The target is a spore cortex-lytic protein from Oscillospiraceae, possibly a single domain of it.

Target sequence: MAATGTILTRVFTSRAQIPVAGATVAFTQRSTEGRHTLLALRVTDANGRTQPVRVGTPDPSASESSGTAEPFAVCDIWVESPGYELLVVENVQIFPNTQTLQELELIPLPEQSATLLPEDPVNVPPQNL

Starting nanobody, numbered sequentially along the chain: QVQLVETGGGLVQTGGSLRLSCKASGRTFSIYIMGWFRQAPGKERDFVAKIFWDVGDTTYADSVKGRFTISRDNASNMVYLLMNNLKPEDTAVYYCAALVQLKFLSLRPENVDYWGQGTQVTVSS

Structure prediction before any mutation:
Amino acid sequence: MAATGTILTRVFTSRAQIPVAGATVAFTQRSTEGRHTLLALRVTDANGRTQPVRVGTPDPSASESSGTAEPFAVCDIWVESPGYELLVVENVQIFPNTQTLQELELIPLPEQSATLLPEDPVNVPPQNL
Amino acid sequence: QVQLVETGGGLVQTGGSLRLSCKASGRTFSIYIMGWFRQAPGKERDFVAKIFWDVGDTTYADSVKGRFTISRDNASNMVYLLMNNLKPEDTAVYYCAALVQLKFLSLRPENVDYWGQGTQVTVSS
Repeated sequence: MAATGTILTRVFTSRAQIPVAGATVAFTQRSTEGRHTLLALRVTDANGRTQPVRVGTPDPSASESSGTAEPFAVCDIWVESPGYELLVVENVQIFPNTQTLQELELIPLPEQSATLLPEDPVNVPPQNL
Repeated sequence: QVQLVETGGGLVQTGGSLRLSCKASGRTFSIYIMGWFRQAPGKERDFVAKIFWDVGDTTYADSVKGRFTISRDNASNMVYLLMNNLKPEDTAVYYCAALVQLKFLSLRPENVDYWGQGTQVTVSS
């Protein structure tokens, strides 16, 4: 029997925790074959937050009765925004009937490292995504 | 390996419509993102549209928003580009593109893993 939990993110940058709007956030799970399955995509709002994602979890009663099953689901979170390093946070635990807020700090790319800058549609580079 | 074959190009009058198709074959379970680019003579390949394979989220270039629609059929491994209200500036070779690594959430020419051969679309006045 399965239950659900939810997860959302707050994406920010710098020591002042400035929200990063317009960031793309992907939520994935690893399959038993080791491949990432994409569960959802979200874009951060003006406060750097995403809308929640519902994730299937183990039933809490099954975990309590046997002690053999883990009481949570696991997902990985990928965050991309122009001018920042790609962030991947692995193995985020999501508990049944619980909302998880994952706080995520993006690290700016160095301005002088043009060969390391990510290409995306909001930058001046050639007509890319 | 993944192979992409585009079809559906041709000659069409201004204001007309075409639907491009892209058949993916091979290790198609590995695809995360599919999309379309186009290249006019003497220009670089420009992004047109992308779709995330599993969740169906789409993104469009500003020049085609409201006129073009990308869709997919996972069962048949097909991606489509429905092009409405075509203009002469839409004339280009259209390329199907696939990304099989989730290292990028953007679809850019330099991060595309597999390209099709292209199909010509010509919009006459």

All structures and binding outcomes described here are computed predictions, not measurements.

## Variant 1: S106F

Does S106F, in the binder's CDR3 loop, make it stick better to the target?

Result: No, predicted binding is worse, so the starting design remains the reference, the best design so far. A small hydroxyl side chain becomes an aromatic ring, but neither design has a reliable pose to explain the loss.

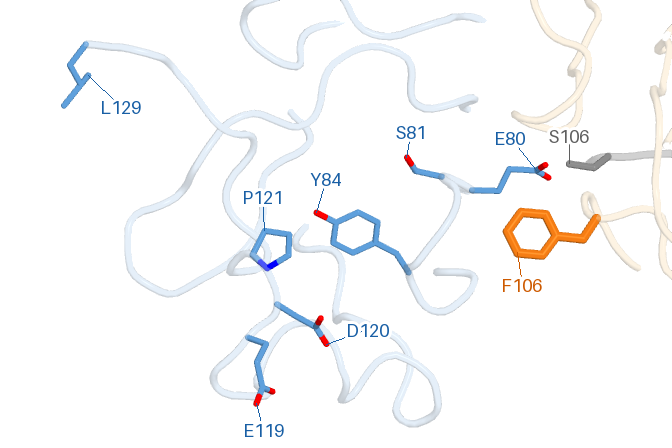
S106F, with the old side chain in gray, the new one in orange and target residues, including Glu80, Tyr84 and Glu119, in blue. Here and below, any dashes link polar atoms that lie close in one sampled model; the text counts only contacts that most of the models share.

## Variant 2: D54W

Does the D54W variant bind more poorly than the reference?

Result: Yes, it is predicted to, and it is dropped. A bulky indole replaces a carboxylate in CDR2. The binder's placement stays uncertain, so no particular contact can be blamed.

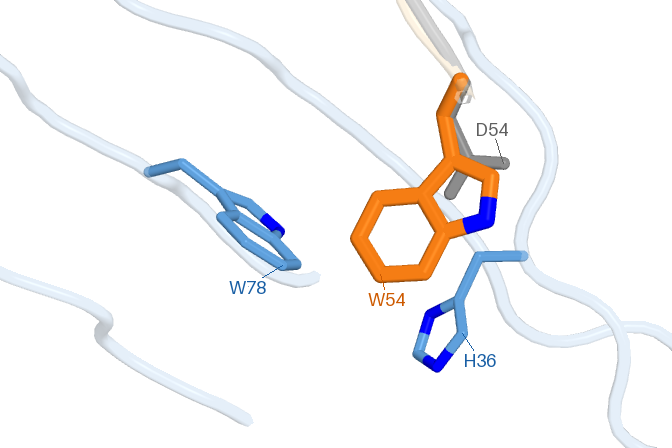
D54W near target His36 and Trp78, with the old binder laid onto the new pose.

## Variant 3: L107F

Which direction does binding move with L107F?

Result: Downward in the prediction, and the reference stays. This CDR3 side chain remains hydrophobic while becoming larger and flatter, and no dependable binding mode emerges.

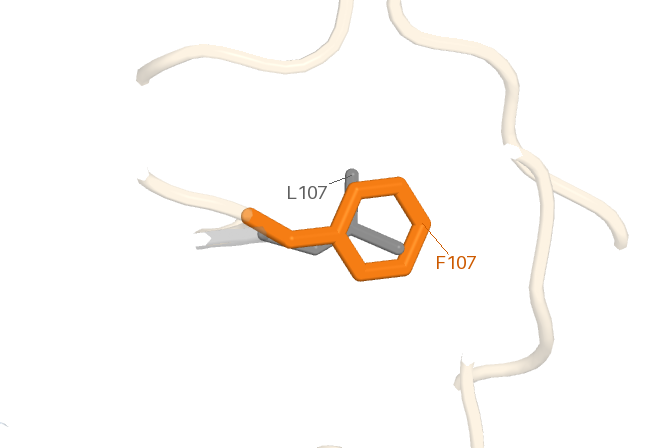
L107F, with the old binder laid onto the new pose and no target residue close enough to draw.

## Variant 4: L102Y

Is the L102Y variant an improvement over the reference?

Result: No, it is a predicted step backward, so the binder keeps Leu102. Tyrosine brings a ring and a hydroxyl to CDR3, but the complex is too uncertain to show what they meet.

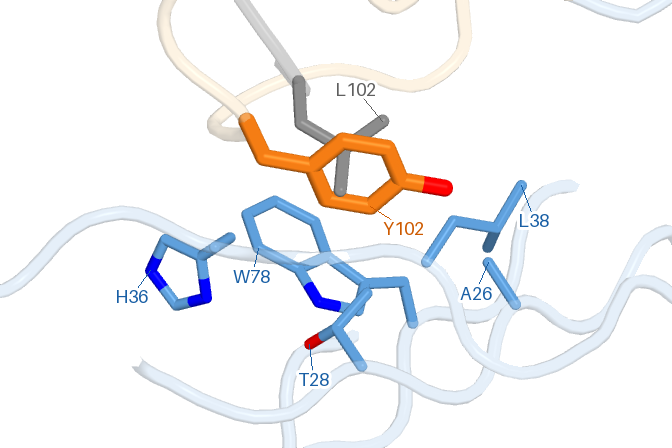
L102Y with target residues including His36, Leu38 and Trp78.

## Variant 5: L105Y

Is L105Y deleterious to binding?

Result: Yes, it is computed to be deleterious and is discarded. This CDR3 mutation also leaves the binder without a settled position, so the cause is unclear.

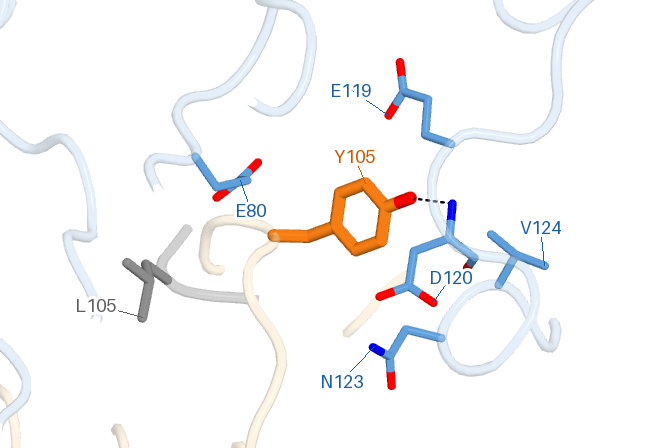
L105Y near target Glu80, Glu119 and Asp120, with the old binder laid onto the new pose.

## Variant 6: E110L

Would the E110L variant be preferred over the reference?

Result: No, predicted binding is about the same, and the reference stands. Trading a negative charge in CDR3 for a hydrophobic group leaves the pose unresolved.

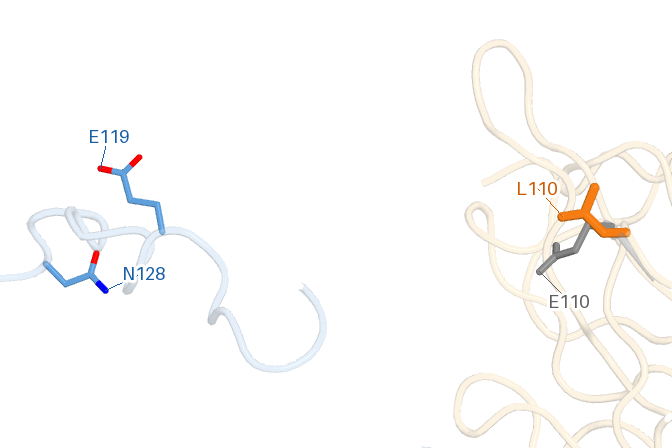
E110L with target Glu119 and Asn128.

## Variant 7: V55I

Does V55I make the binder stick better?

Result: Yes, predicted binding improves greatly, and this variant becomes the reference. The binder now has a defined pose, with Ile55 of CDR2 resting against target Leu38, Ala40 and Leu41. Isoleucine keeps valine's branched shape and adds a carbon, which may give it the reach to fit this hydrophobic stretch of strand.

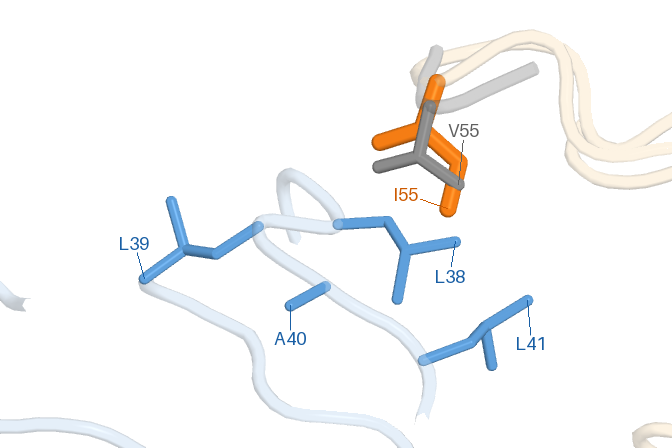
V55I with target Leu38, Leu39, Ala40 and Leu41.

## Variant 8: F104G/S106F

Does the F104G/S106F variant bind more poorly than the reference?

Result: No, it is predicted to bind more strongly, and both CDR3 mutations are carried forward. Binder Phe104 only grazes target Glu80, and Gly104 only grazes target Trp78, Glu80 and Leu86. Binder Ser106 hydrogen-bonds to Glu80 through its backbone and side chain, whereas Phe106 lies against target Glu80, Ser81, Pro82, Pro118 and Glu119.

The pose shifts, and target Glu119 gains packing from binder Phe47, a salt bridge from Lys50 and a backbone hydrogen bond from Leu107. Glycine may free the loop to seat the new ring, but this variant cannot separate the mutations. S106F alone was unfavorable in the starting design, so its value appears to depend on context.

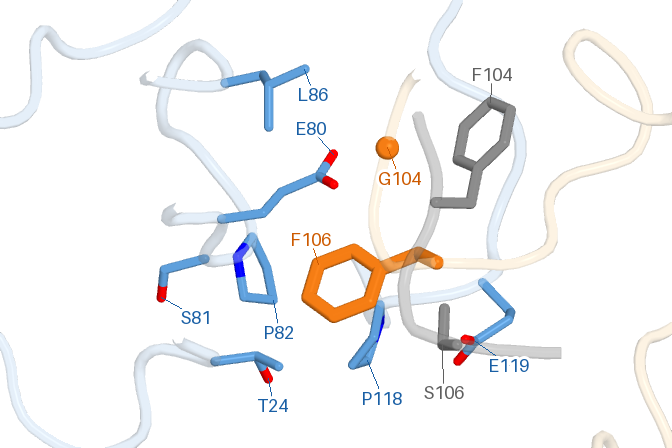
F104G/S106F with target residues including Glu80, Pro82, Pro118 and Glu119.

## Variant 9: I31D

Which way does binding move with I31D?

Result: Downward, as modelled, and the mutation is dropped. In CDR1, the backbone of Ile31 hydrogen-bonds to target Arg35, while Asp31 hardly reaches that residue despite its opposite charge. The binder shifts, and its Phe47, Lys50 and Phe106 lose interactions with target Glu119. Placing an acid near an arginine does not guarantee a salt bridge.

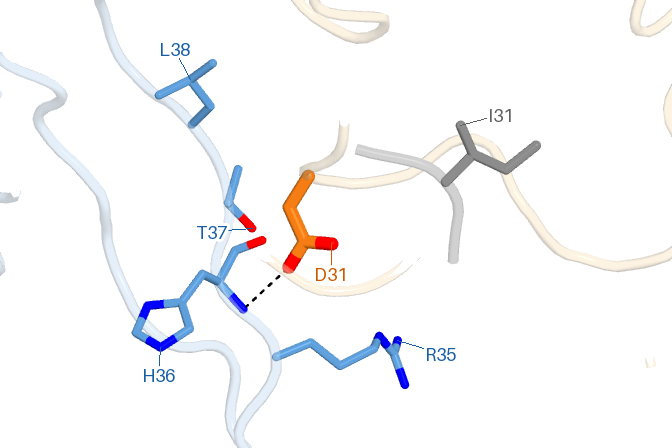
I31D near target Arg35, His36, Thr37 and Leu38, with the old binder laid onto the new pose.

## Variant 10: R108V

Does R108V improve on the reference?

Result: No, predicted binding falls, and Arg108 stays in CDR3. Its salt bridge to target Glu80 gives way to valine packing against target Pro118. In the shifted pose, binder Phe106 gains a backbone hydrogen bond to Glu80, but Lys50, Phe106 and Leu107 lose interactions with target Glu119. The new contacts probably cannot repay the lost charge pairing.

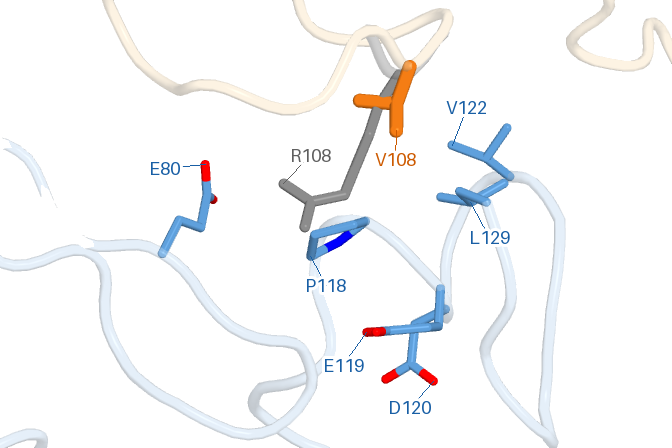
R108V with target residues including Glu80, Pro118 and Glu119.

## Variant 11: L105R

Is L105R deleterious to binding?

Result: Yes, severely so in the prediction, and it is rejected. Binder Leu105 nestles against the target's strand residues Thr24, Val25, Ala26, Trp78 and Glu80, and its backbone hydrogen-bonds to Glu80. With arginine, the binder can no longer be placed reliably. This largely nonpolar site probably cannot accommodate a long, charged side chain, even with a glutamate nearby.

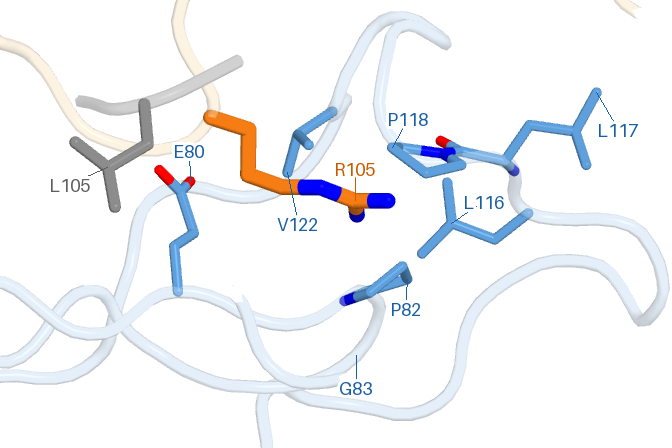
L105R laid onto the earlier design's pose, near target Glu80, Pro82 and Pro118.

## Variant 12: F29P

Would the F29P variant be preferred for engaging the target?

Result: Yes, it is expected to bind better and becomes the reference. Phe29 in CDR1 merely brushes target Arg35, Pro29 makes no lasting contact, and binder Leu107 loses its backbone hydrogen bond to target Glu119. The contacts do not explain the gain, though proline might stiffen CDR1 in a useful shape.

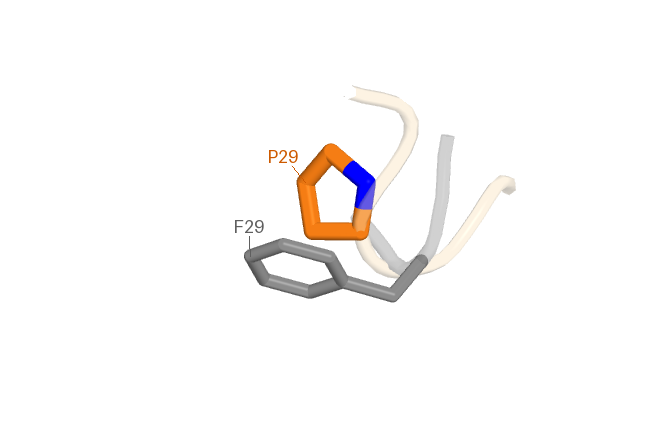
F29P, with no target residue close enough to draw.

## Variant 13: L105Y/L107F

Does L105Y/L107F help the binder hold the target?

Result: No, computed binding is far worse, and both CDR3 leucines stay. In the reference, binder Leu105 fits against the target strands around Ala26 and Trp78, while Leu107 only skims target Glu119. The variant has no trustworthy pose. A poor fit of the larger tyrosine would agree with the arginine result, but L107F may share the responsibility.

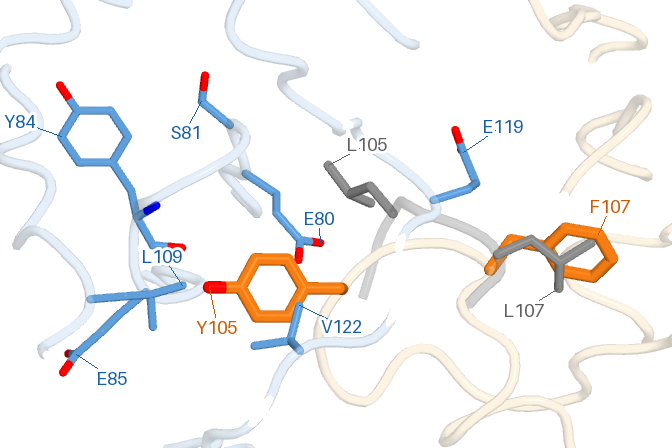
L105Y/L107F laid onto the earlier design's pose, near target Glu80, Tyr84 and Glu119.

## Variant 14: L99M

Is the L99M variant a poorer binder than the reference?

Result: No, predicted binding is stronger, and the mutation is kept. Neither leucine nor methionine at this CDR3 position touches the target consistently. Elsewhere, binder Ile31 gains a backbone hydrogen bond to target Arg35, and binder Asp54 gains a salt bridge to Arg35 and a hydrogen bond to the backbone of target Leu38. The effect seems indirect, with the flexible methionine perhaps letting neighboring loops settle.

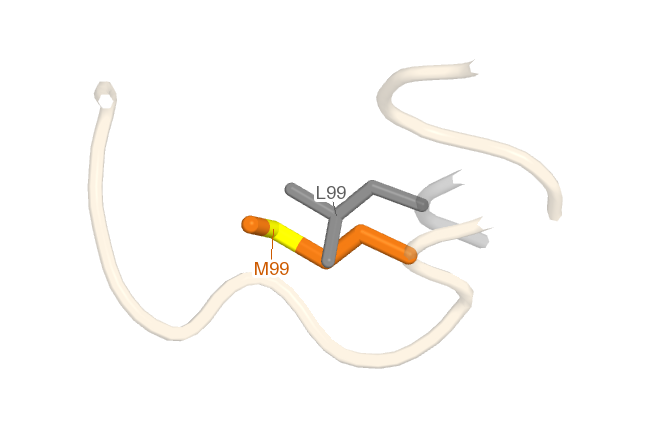
L99M, with no target residue near enough to show.

## Variant 15: I31V

Which direction does binding take with I31V?

Result: Predicted binding stays about flat, so the reference keeps Ile31. Valine preserves the backbone hydrogen bond from CDR1 to target Arg35. Together with the aspartate result, this suggests that a branched nonpolar side chain supports the backbone geometry here, with its exact length mattering little.

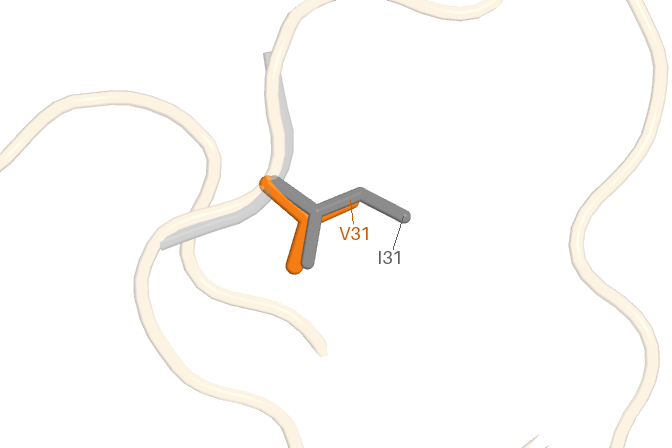
I31V, with no target residue close enough to draw.

## Variant 16: F106S

Is the F106S variant an improvement over the reference?

Result: No, it is a large predicted step backward, and binder Phe106 stays. Serine hydrogen-bonds to target Glu80 but gives up the ring's packing against target Thr24, Glu80, Ser81, Pro82 and Pro118. As the pose moves, binder Lys50 parts from target Glu119, and the backbones of binder Ser30 and Val100 replace that of Ile31 at target Arg35. Because Gly104 remains in the binder, this reversion shows that Phe106 itself matters in this background.

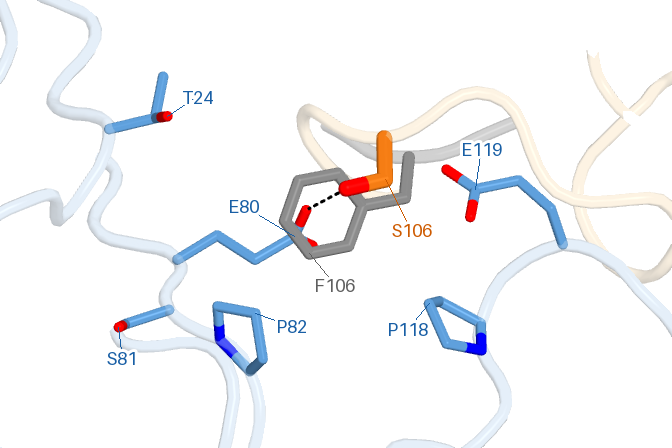
F106S with target residues including Thr24, Glu80, Pro82 and Pro118.

## Variant 17: D57R

Is D57R deleterious to binding?

Result: Yes, the modelled loss is large, and the reference is unchanged. Both side chains at this CDR2 position lean on target Leu41, so that contact does not explain it. The binder shifts, losing the interactions of Lys50 with target Glu119 and Ile31 with target Arg35. New backbone hydrogen bonds, from binder Ser30 and Val100 to Arg35 and from Phe106 to target Glu80, do not compensate. Reversed charge or added bulk may disturb how CDR2 sits.

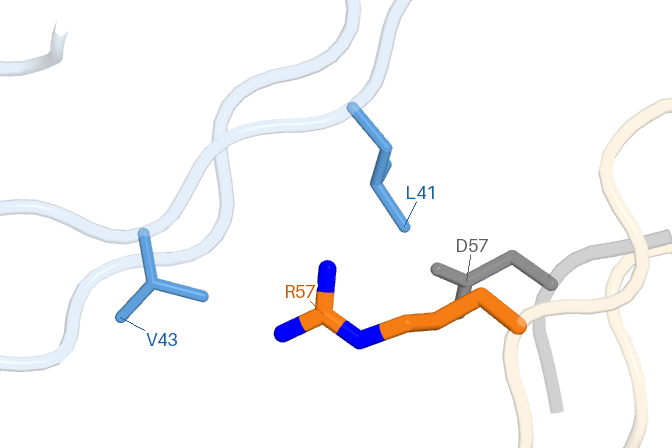
D57R with target Leu41 and Val43.

## Variant 18: F106N

Would the F106N variant be preferred over the reference?

Result: No, the reference is predicted to bind better and is retained. Binder Asn106 makes a backbone hydrogen bond to target Glu80 but lacks the ring's packing around target Pro82 and Pro118. The pose changes, and binder Phe47 and Lys50 disengage from target Glu119. As with serine, a smaller polar residue seems unable to replace the aromatic surface.

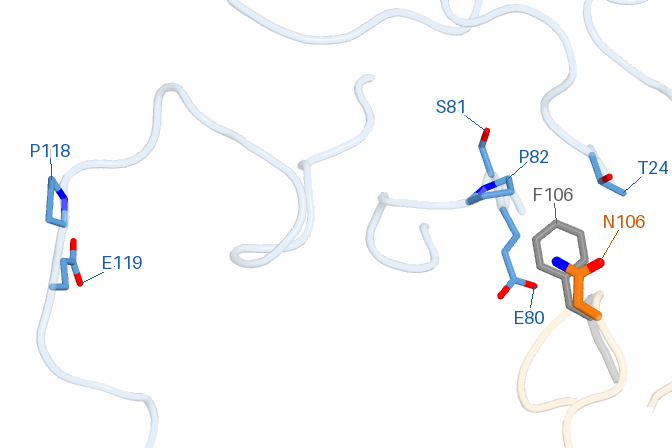
F106N with target residues including Glu80, Pro82, Pro118 and Glu119.

## The resulting design

The best design is variant 14, which carries F29P/V55I/L99M/F104G/S106F. It has a confidently modelled interface and is predicted to bind far better than the start.

Final sequence: QVQLVETGGGLVQTGGSLRLSCKASGRTPSIYIMGWFRQAPGKERDFVAKIFWDIGDTTYADSVKGRFTISRDNASNMVYLLMNNLKPEDTAVYYCAAMVQLKGLFLRPENVDYWGQGTQVTVSS

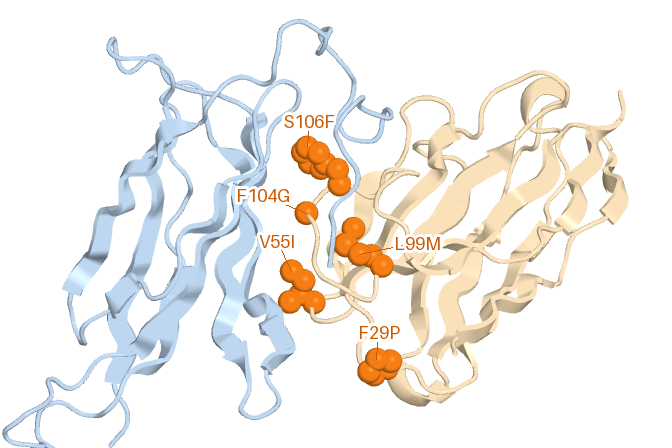
The whole final complex, with the target in pale blue, the binder in pale orange and the side chains that differ from the start as orange spheres.

## What this target wants

The predictions favor well-fitted hydrophobic residues on the binder: Ile55 against target Leu38, Ala40 and Leu41, Leu105 against the strands bearing target Ala26 and Trp78, and Phe106 against the loops bearing target Pro82 and Pro118.

Around these, they favor salt bridges from binder Arg108 to target Glu80, binder Lys50 to target Glu119, and binder Asp54 to target Arg35. Binder Ser30 to Tyr32 also engage target Arg35 and His36, with isoleucine or valine serving at position 31, while binder Leu107 to Glu110 follow the target loop from Pro118 to Val122. The binder's Pro29 and Met99 appear to help indirectly, and the separate contribution of Gly104 is untested.

On the binder, the predictions disfavor arginine or tyrosine at 105, small polar residues at 106 once the interface is established, valine at 108, aspartate at 31 and arginine at 57. Several of these mutations shift the pose and break the pairing of binder Lys50 with target Glu119, so a new local contact is best weighed against what the rest of the interface loses.